Shaping a minibinder against a bacterial DUF2513 protein

A phenylalanine sits at the very end of our target, a bacterial DUF2513 domain-containing protein, offering its aromatic ring just past the last helix. Facing this protein is an 80-residue minibinder with two helices.

Target sequence: MKLNLDCIRDILLTVEDNTDFSTYMSYDVGESSYDLLTKYSDSEILYHIKQCELSGLITKVSWYLNGSCTILDLSPYGHQFLADIRSDSNWNKTKSIAKNIGSSSLTTVKEIATNVITELIKSQF

Starting binder: SFEGMSPEEKREVLRPLLEEKLAQLHEIRAESKKRMVQLEAEIAAGIDVERSRLKLGDDQDFLPWVDRQIAEVQALYDAL

Modelled complex:
């Protein structure tokens, strides 16, 4: 499945809203309905949850046989990445840069998002 | 967006963006330290110890990285 960066951001926002110090988030195939995720299929959501896990943005994901999962929290890197991409301005610049270098790697997108302002400055001087 | 700007005009546009990035990084660092205090208190109280140790380790690994980001952004700000 092709990486959908907007699905990644919507998942991270949903995890932020549905996890707390003592609360974990569940995604149950055919049952879960989170406002930001209704525009994606279960298959697309679960694929991108896996991408978030593999990239270290969410922590302690438990996977069940039917493909459903639980998510303990955002990781500290997940909190930082979300802070960088919450603004549509920074997010659109991040996606544009990733497209221009031909990258579909979430690792590369994370590095771009962190450095949008610093790379902008370096490119002007 | 910077086309046609003098170096001084570019600096005046970029300074508040760097200030905002520094403030954001310091807030992220402060939130990480706050989580660590709460997680340490839970471990000491025997509440959700295994979960709390995992999350504490994540914050401990994160803090050196965020400190390097702050140092990089601060150096750019100071060079304006």
């Amino acid at each position: 499945m092709k990486l959908n960066l907007d699905c990644i951001r919507d998942i991270l926002l949903t995890v932020e809203d549905n996890t707390d110090f003592s609360t974990y988030m569940s995604y149950d195939v055919g049952e879960s309905s989170y406002d930001l995720l209704t525009k994606y299929s279960d298959s697309e959501i679960l694929y991108h949850i896996k991408q978030c896990e593999l990239s270290g943005l969410i922590t302690k994901v438990s996977w069940y046989l039917n493909g459903s999962c639980t998510i303990l929290d955002l990781s500290p890197y997940g909190h930082q990445f979300l802070a960088d991409i919450r603004s549509d301005s920074n997010w659109n610049k991040t996606k544009s840069i990733a497209k221009n270098i031909g990258s579909s790697s979430l690792t590369t997108v994370k590095e771009i998002a962190t450095n949008v302002i610093t790379e902008l400055i370096k490119s002007q001087f | 967006s910077f086309e046609g700007m003098s170096p001084e005009e570019k600096r005046e546009v970029l300074r508040p963006l760097l200030e905002e990035k520094l403030a954001q990084l310091h807030e992220i660092r402060a939130e990480s330290k706050k989580r660590m205090v709460q997680l340490e208190a839970e471990i000491a109280a025997g509440i959700d110890v295994e979960r709390s140790r995992l999350k504490l380790g994540d914050d401990q690994d994160f803090l050196p990285w965020v400190d390097r980001q702050i140092a990089e952004v601060q150096a750019l700000y100071d060079a304006l």

The structures and outcomes here are a model's predictions, plausible but never measured. In each round, a script mutates the best design so far, called the parent sequence, which is replaced only when a variant comes out ahead.

Q: What happens when K10Q, R11I and E42W in the binder's first helix join D58F in its second?

A: The variant comes out behind in the prediction. Originally, binder K10 and R11 lie against the target's terminal F125, binder E42 against target F21, and binder D58 against target P76. The model cannot place the variant reliably, so the cause stays open.

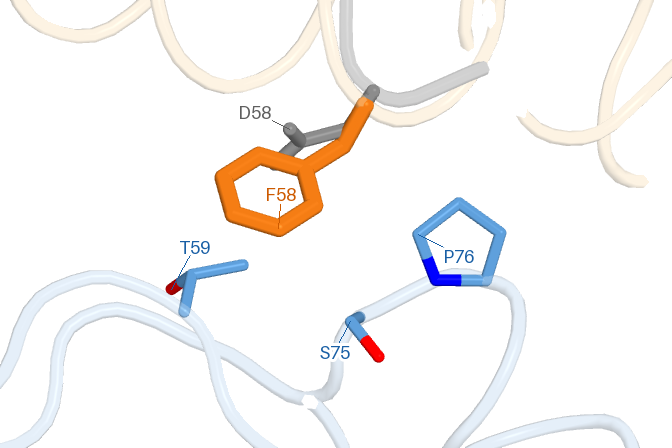
D58F near target T59, S75 and P76, with the old side chain in gray, the new one in orange and target residues in blue. These views use one predicted model apiece and draw its polar contacts as dashes; only those that persist from model to model count as bonds in the text.

Q: What does F2H do in the binder's opening loop?

A: It lands behind the parent sequence. The phenylalanine rests on target L120 and Q124. More polar histidine may be a poorer partner for that leucine, though its own position is uncertain.

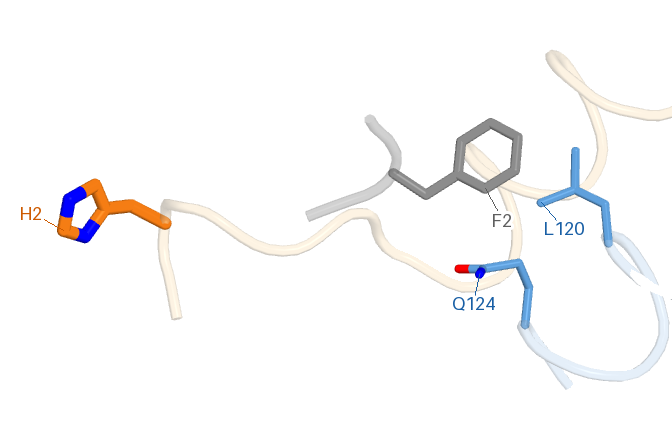
F2H beside target L120 and Q124, with the variant overlaid on the earlier pose.

Q: How do I28L, D58Y, F62Q and E72D fare together?

A: They come out far behind, with no dependable placement. In the parent sequence, binder F62 covers target P76, Y77 and Q80, flanked by binder I28 and D58, while binder E72 forms a salt bridge with target K122. Losing the ring and shortening the acid could both hurt.

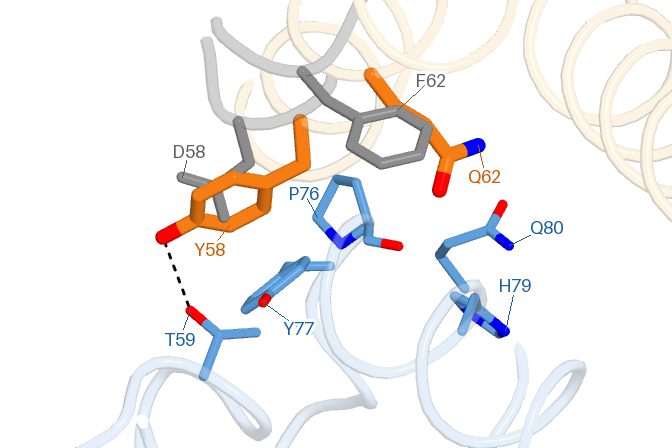
F62Q and D58Y with target T59, P76, Y77, H79 and Q80.

Q: What about R35D and D58H, one in each helix?

A: The prediction puts this pair far behind. Binder R35 grazes target P76 and H79, and binder D58 leans on the same proline. Both mutations alter the charge there, but the resulting complex is too uncertain to explain the loss.

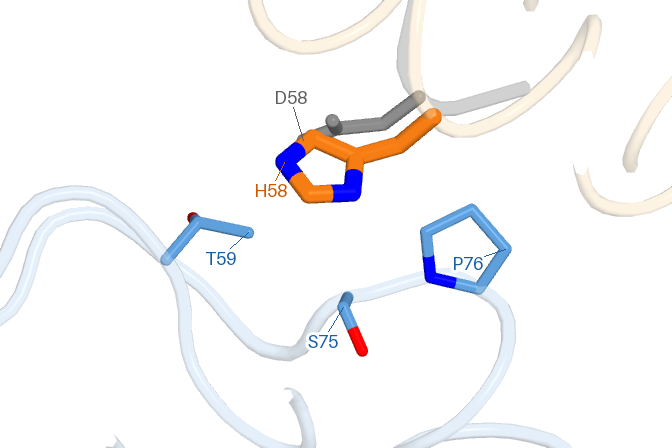
D58H next to target T59, S75 and P76.

Q: How does F2L compare, back in the opening loop?

A: It comes out ahead and joins the parent sequence. Leucine keeps the contacts with target L120 and Q124, and binder L80 now settles against target F125. Taken with the histidine result, this suggests that the position favors a nonpolar side chain and needs no ring.

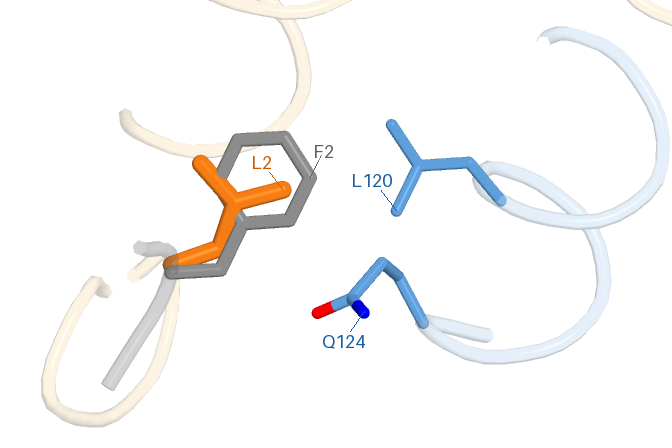
F2L beside target L120 and Q124.

Q: What follows from Q24K and Q38E in the first helix?

A: The design falls behind. Binder Q24 hydrogen bonds to the backbone of target A83, which the lysine only brushes. Binder E38 still meets target F21, while binder L18 loses target I117. The missing hydrogen bond is a plausible cause, though it is not isolated.

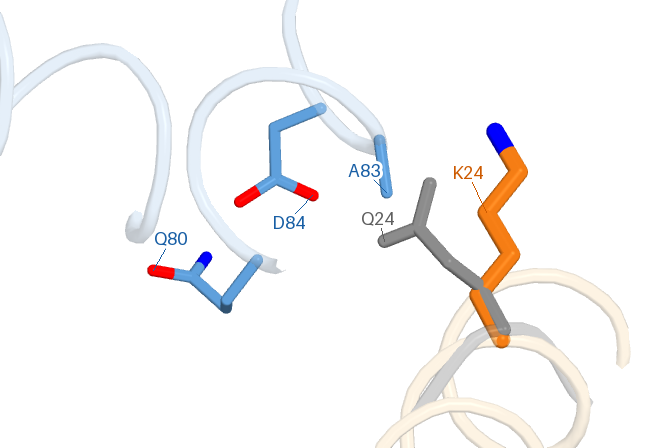
Q24K with target Q80, A83 and D84.

Q: And if Q24K is paired with F62K?

A: This variant trails far behind, without a trustworthy pose. Besides repeating the change near target A83, it puts a flexible, charged chain where a ring covered target P76, Y77 and Q80. That exchange probably deepens the loss.

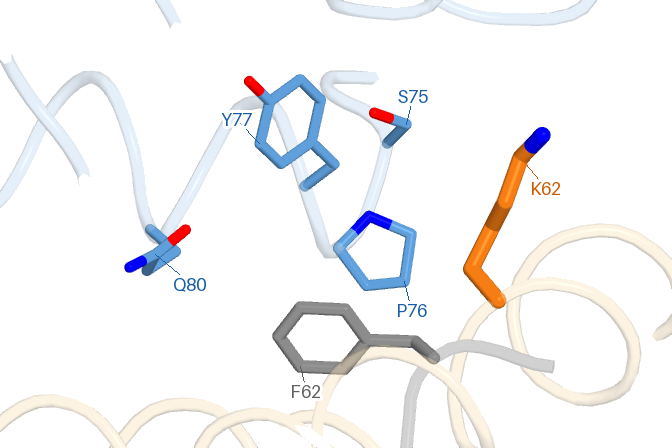
F62K near target S75, P76, Y77 and Q80.

Q: Where do K21D, F62L, W65R and E72S leave the design?

A: Far behind in the prediction, with no clear placement. Binder K21 and E72 had formed salt bridges with target D84 and K122 respectively, and binder F62 and W65 had shared target Y77 and Q80. With salt bridges and rings removed together, no single mutation can be blamed.

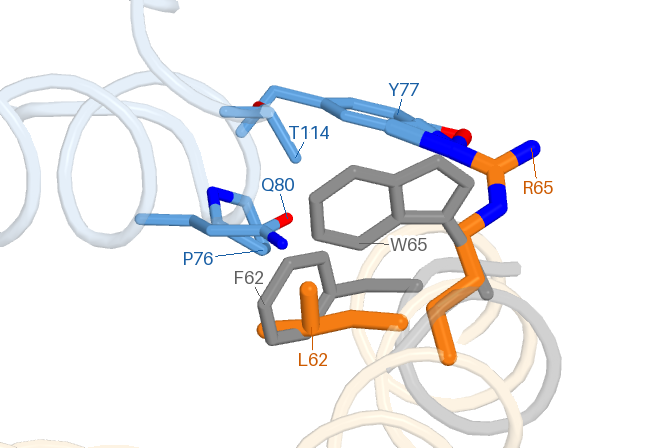
F62L and W65R with target P76, Y77, Q80 and T114.

Q: What is the effect of L14Q in the first helix plus D61N in the second?

A: The pair comes out behind. Binder L14 nestles among target L120, I121, Q124 and F125, whereas glutamine keeps only I121. Other contacts with the target's tail also disappear. Binder position 61 skims target Y77 either way, so the likelier problem is a polar group in a greasy patch.

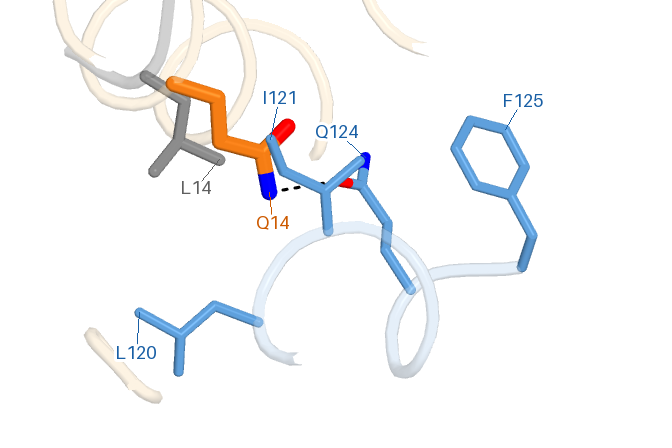
L14Q among target L120, I121, Q124 and F125.

Q: How does the binder respond to L2N, K21D, E31R and L54K?

A: It drops far behind, and the model finds no convincing arrangement. Charge repulsion may contribute, since binder D21 would face target D84 and binder K54 would neighbor target K60. The opening loop also gives up the leucine that meets target L120.

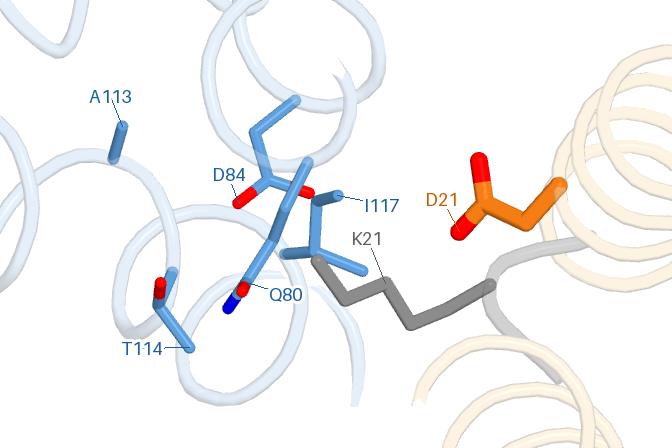
K21D with target Q80, D84, A113, T114 and I117.

Q: What do R11M, L14G, L18N and V73I do?

A: Together they finish far behind. Lacking a side chain, binder G14 hardly reaches target I117 and I121, and binder N18 trades packing on those isoleucines for a hydrogen bond to target T118. Binder M11 gains target I121 and binder I73 gains target N115, but distant contacts with target F21 and L72 are lost. The new contacts apparently cannot replace the leucines.

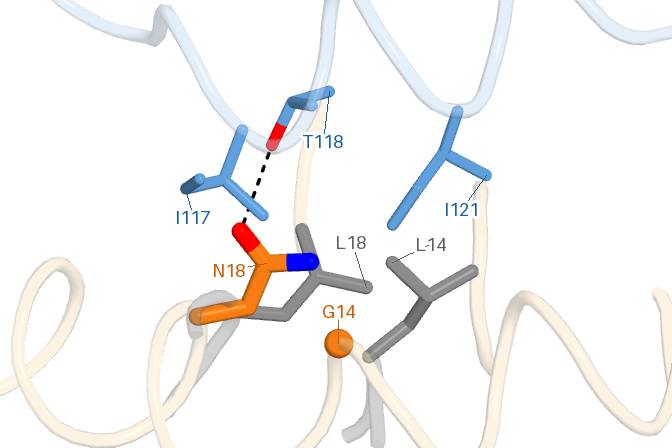
L14G and L18N near target I117, T118 and I121, with the old binder overlaid on the new pose.

Q: What about V66I and Q69K in the second helix?

A: The prediction places them ahead, and both are carried forward. Binder Q69 only skimmed target T114 and N115, while the longer lysine lies against T114 and hydrogen bonds to N115. Binder L18 loses target I117. The lysine's reach may explain the gain, although binder I66, with no lasting target contact, could help indirectly.

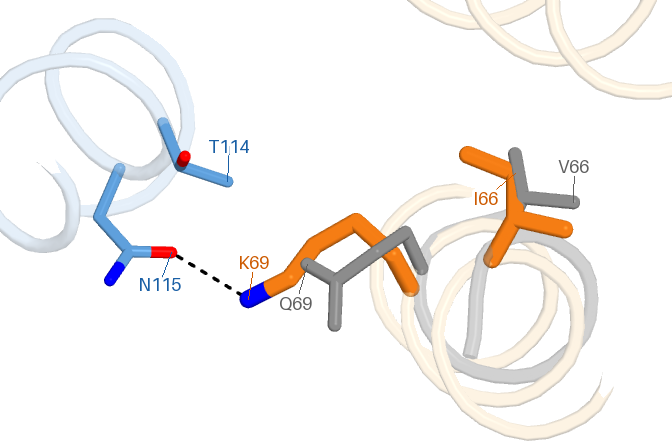
Q69K and V66I with target T114 and N115.

Q: What does D59N do by itself?

A: It comes out roughly level, so the parent sequence stays. Acid and amide both sit against target P76, suggesting that charge matters little at this second-helix position. Binder R35 gains contact with target H79, to no clear benefit.

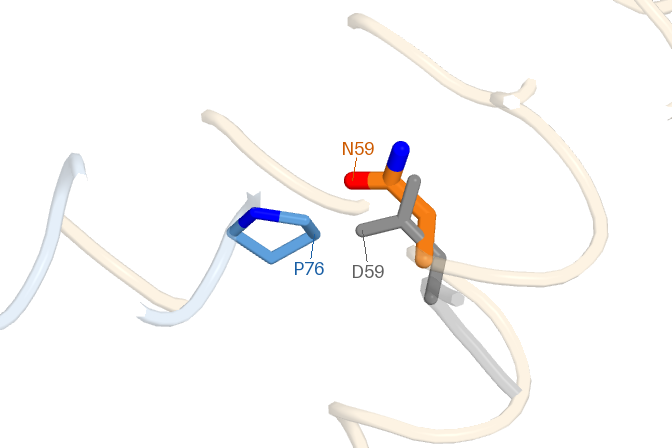
D59N beside target P76.

Q: How do L14I and D58V fare?

A: They end up far behind. Binder I14 keeps target I121 and F125 but misses L120 and Q124, and binder L80 leaves target F125. Binder V58 meets target P76 and Y77 but cannot make the aspartate's hydrogen bond to target T59. Either loss could matter, and both new side chains branch near the backbone, which helices tend to disfavor.

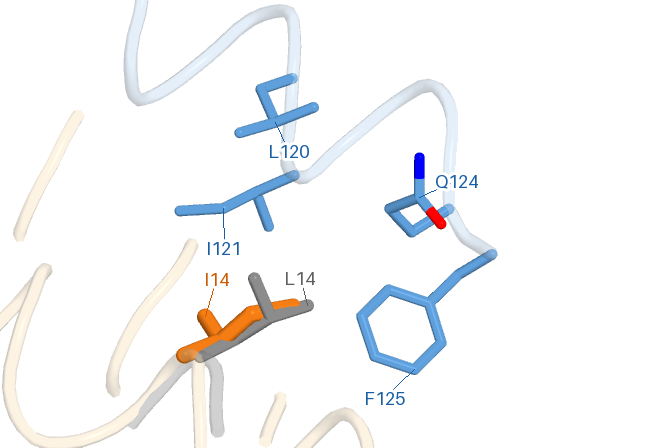
L14I with target L120, I121, Q124 and F125.

Q: What happens with E42W and L76N, one late in each helix?

A: This design comes out behind. The tryptophan touches target S22 as well as F21. Binder L76 had rested on target T118 and K122, while asparagine scarcely reaches T118. That lost nonpolar packing may outweigh anything the ring adds, or the ring may itself be a cost.

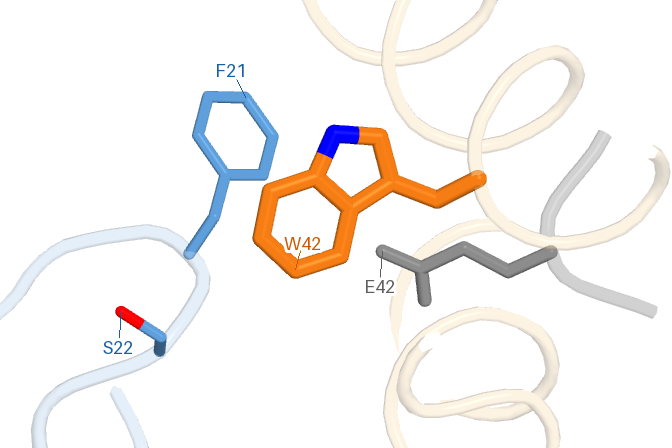
E42W beside target F21 and S22.

Q: Where do I28V, S52N, D59N and D67N take the design?

A: Ahead in the prediction, and all four enter the parent sequence. Binder V28 still meets target Q80 and binder N59 still meets target P76, while binder positions 52 and 67 have no consistent partner. Binder Q24 gains hydrogen bonds to target Q80 and D84, and binder R35 reaches target H79. Perhaps the smaller valine makes room for the nearby glutamine, but only D59N has been tried alone, and it drew level.

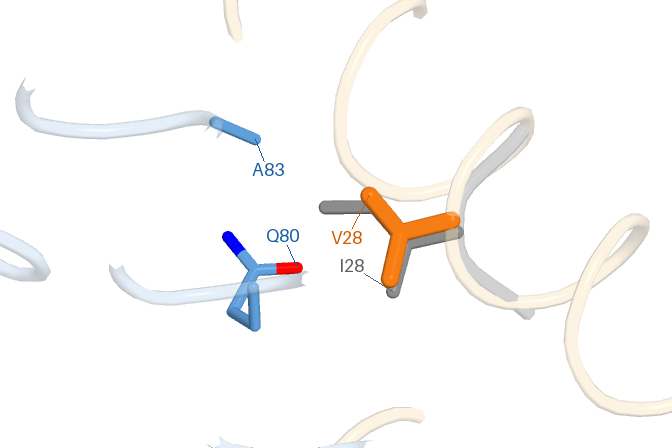
I28V near target Q80 and A83.

Q: What comes of shortening two side chains with Q38N and L54V?

A: The result is about even, and neither is kept. Binder N38 maintains contact with target F21, and binder position 54 stays on the fringe near target K60. These edge positions seem to tolerate modest trimming.

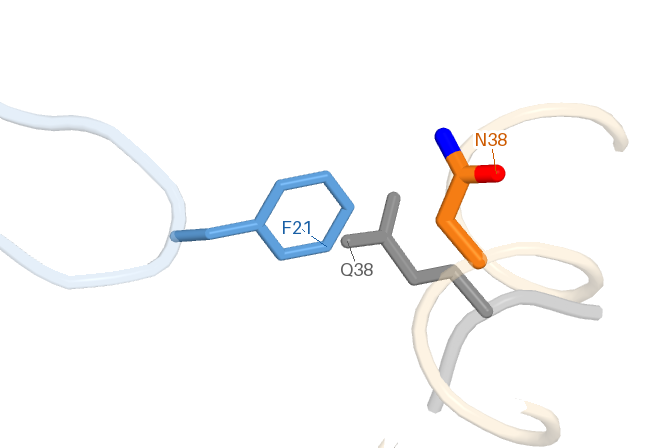
Q38N beside target F21.

Q: How do P16K and F62L compare with the parent sequence?

A: They come out far behind, and the complex becomes uncertain. Binder P16 has no regular target contact, while binder F62 spans target P76, Y77 and Q80. Leucine probably cannot stand in for that flat ring, although replacing the proline could also reshape the first helix.

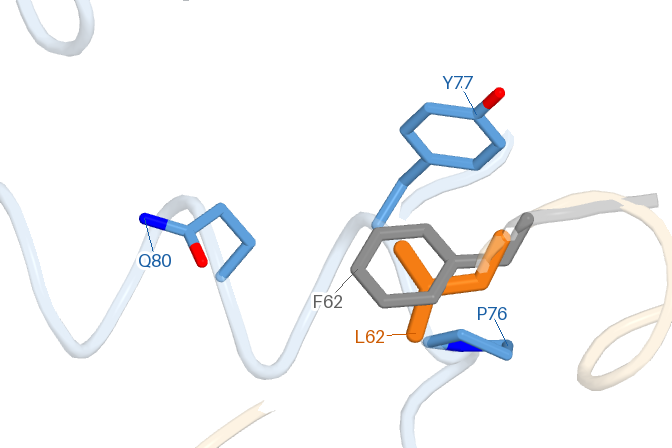
F62L near target P76, Y77 and Q80, with the variant overlaid on the earlier pose.

The best design carries F2L, I28V, S52N, D59N, V66I, D67N and Q69K. It comes out far ahead of the start, with a confidently predicted interface.

Final binder: SLEGMSPEEKREVLRPLLEEKLAQLHEVRAESKKRMVQLEAEIAAGIDVERNRLKLGDNQDFLPWINRKIAEVQALYDAL

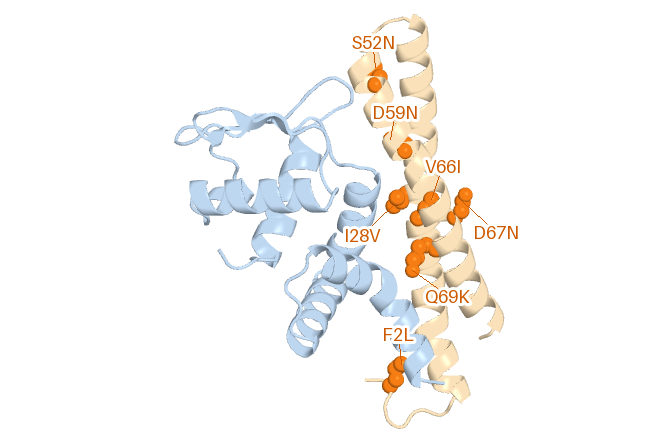
The final complex, with the target in pale blue, the binder in pale orange and side chains that differ from the start as orange spheres.

So what does this target want? Along its last helix and terminal F125, the predictions favor nonpolar cover from leucines at binder positions 2, 14, 18, 76 and 80. Around target P76, Y77 and Q80, they favor the binder's aromatic F62 and W65. Every variant replacing F62 falls far behind, though always alongside other mutations.

The favored polar contacts pair binder K21 with target D84, binder Q24 with target Q80 and D84, binder K55 with target D73, binder D58 with target T59, and binder K69 with target N115. On the binder, the predictions argue against polar residues at 2, 14, 18 or 76, an acid at 21, lysine at 24, and replacing D58 or F62. Most of these warnings come from combined mutations, so each is an inference about the individual position.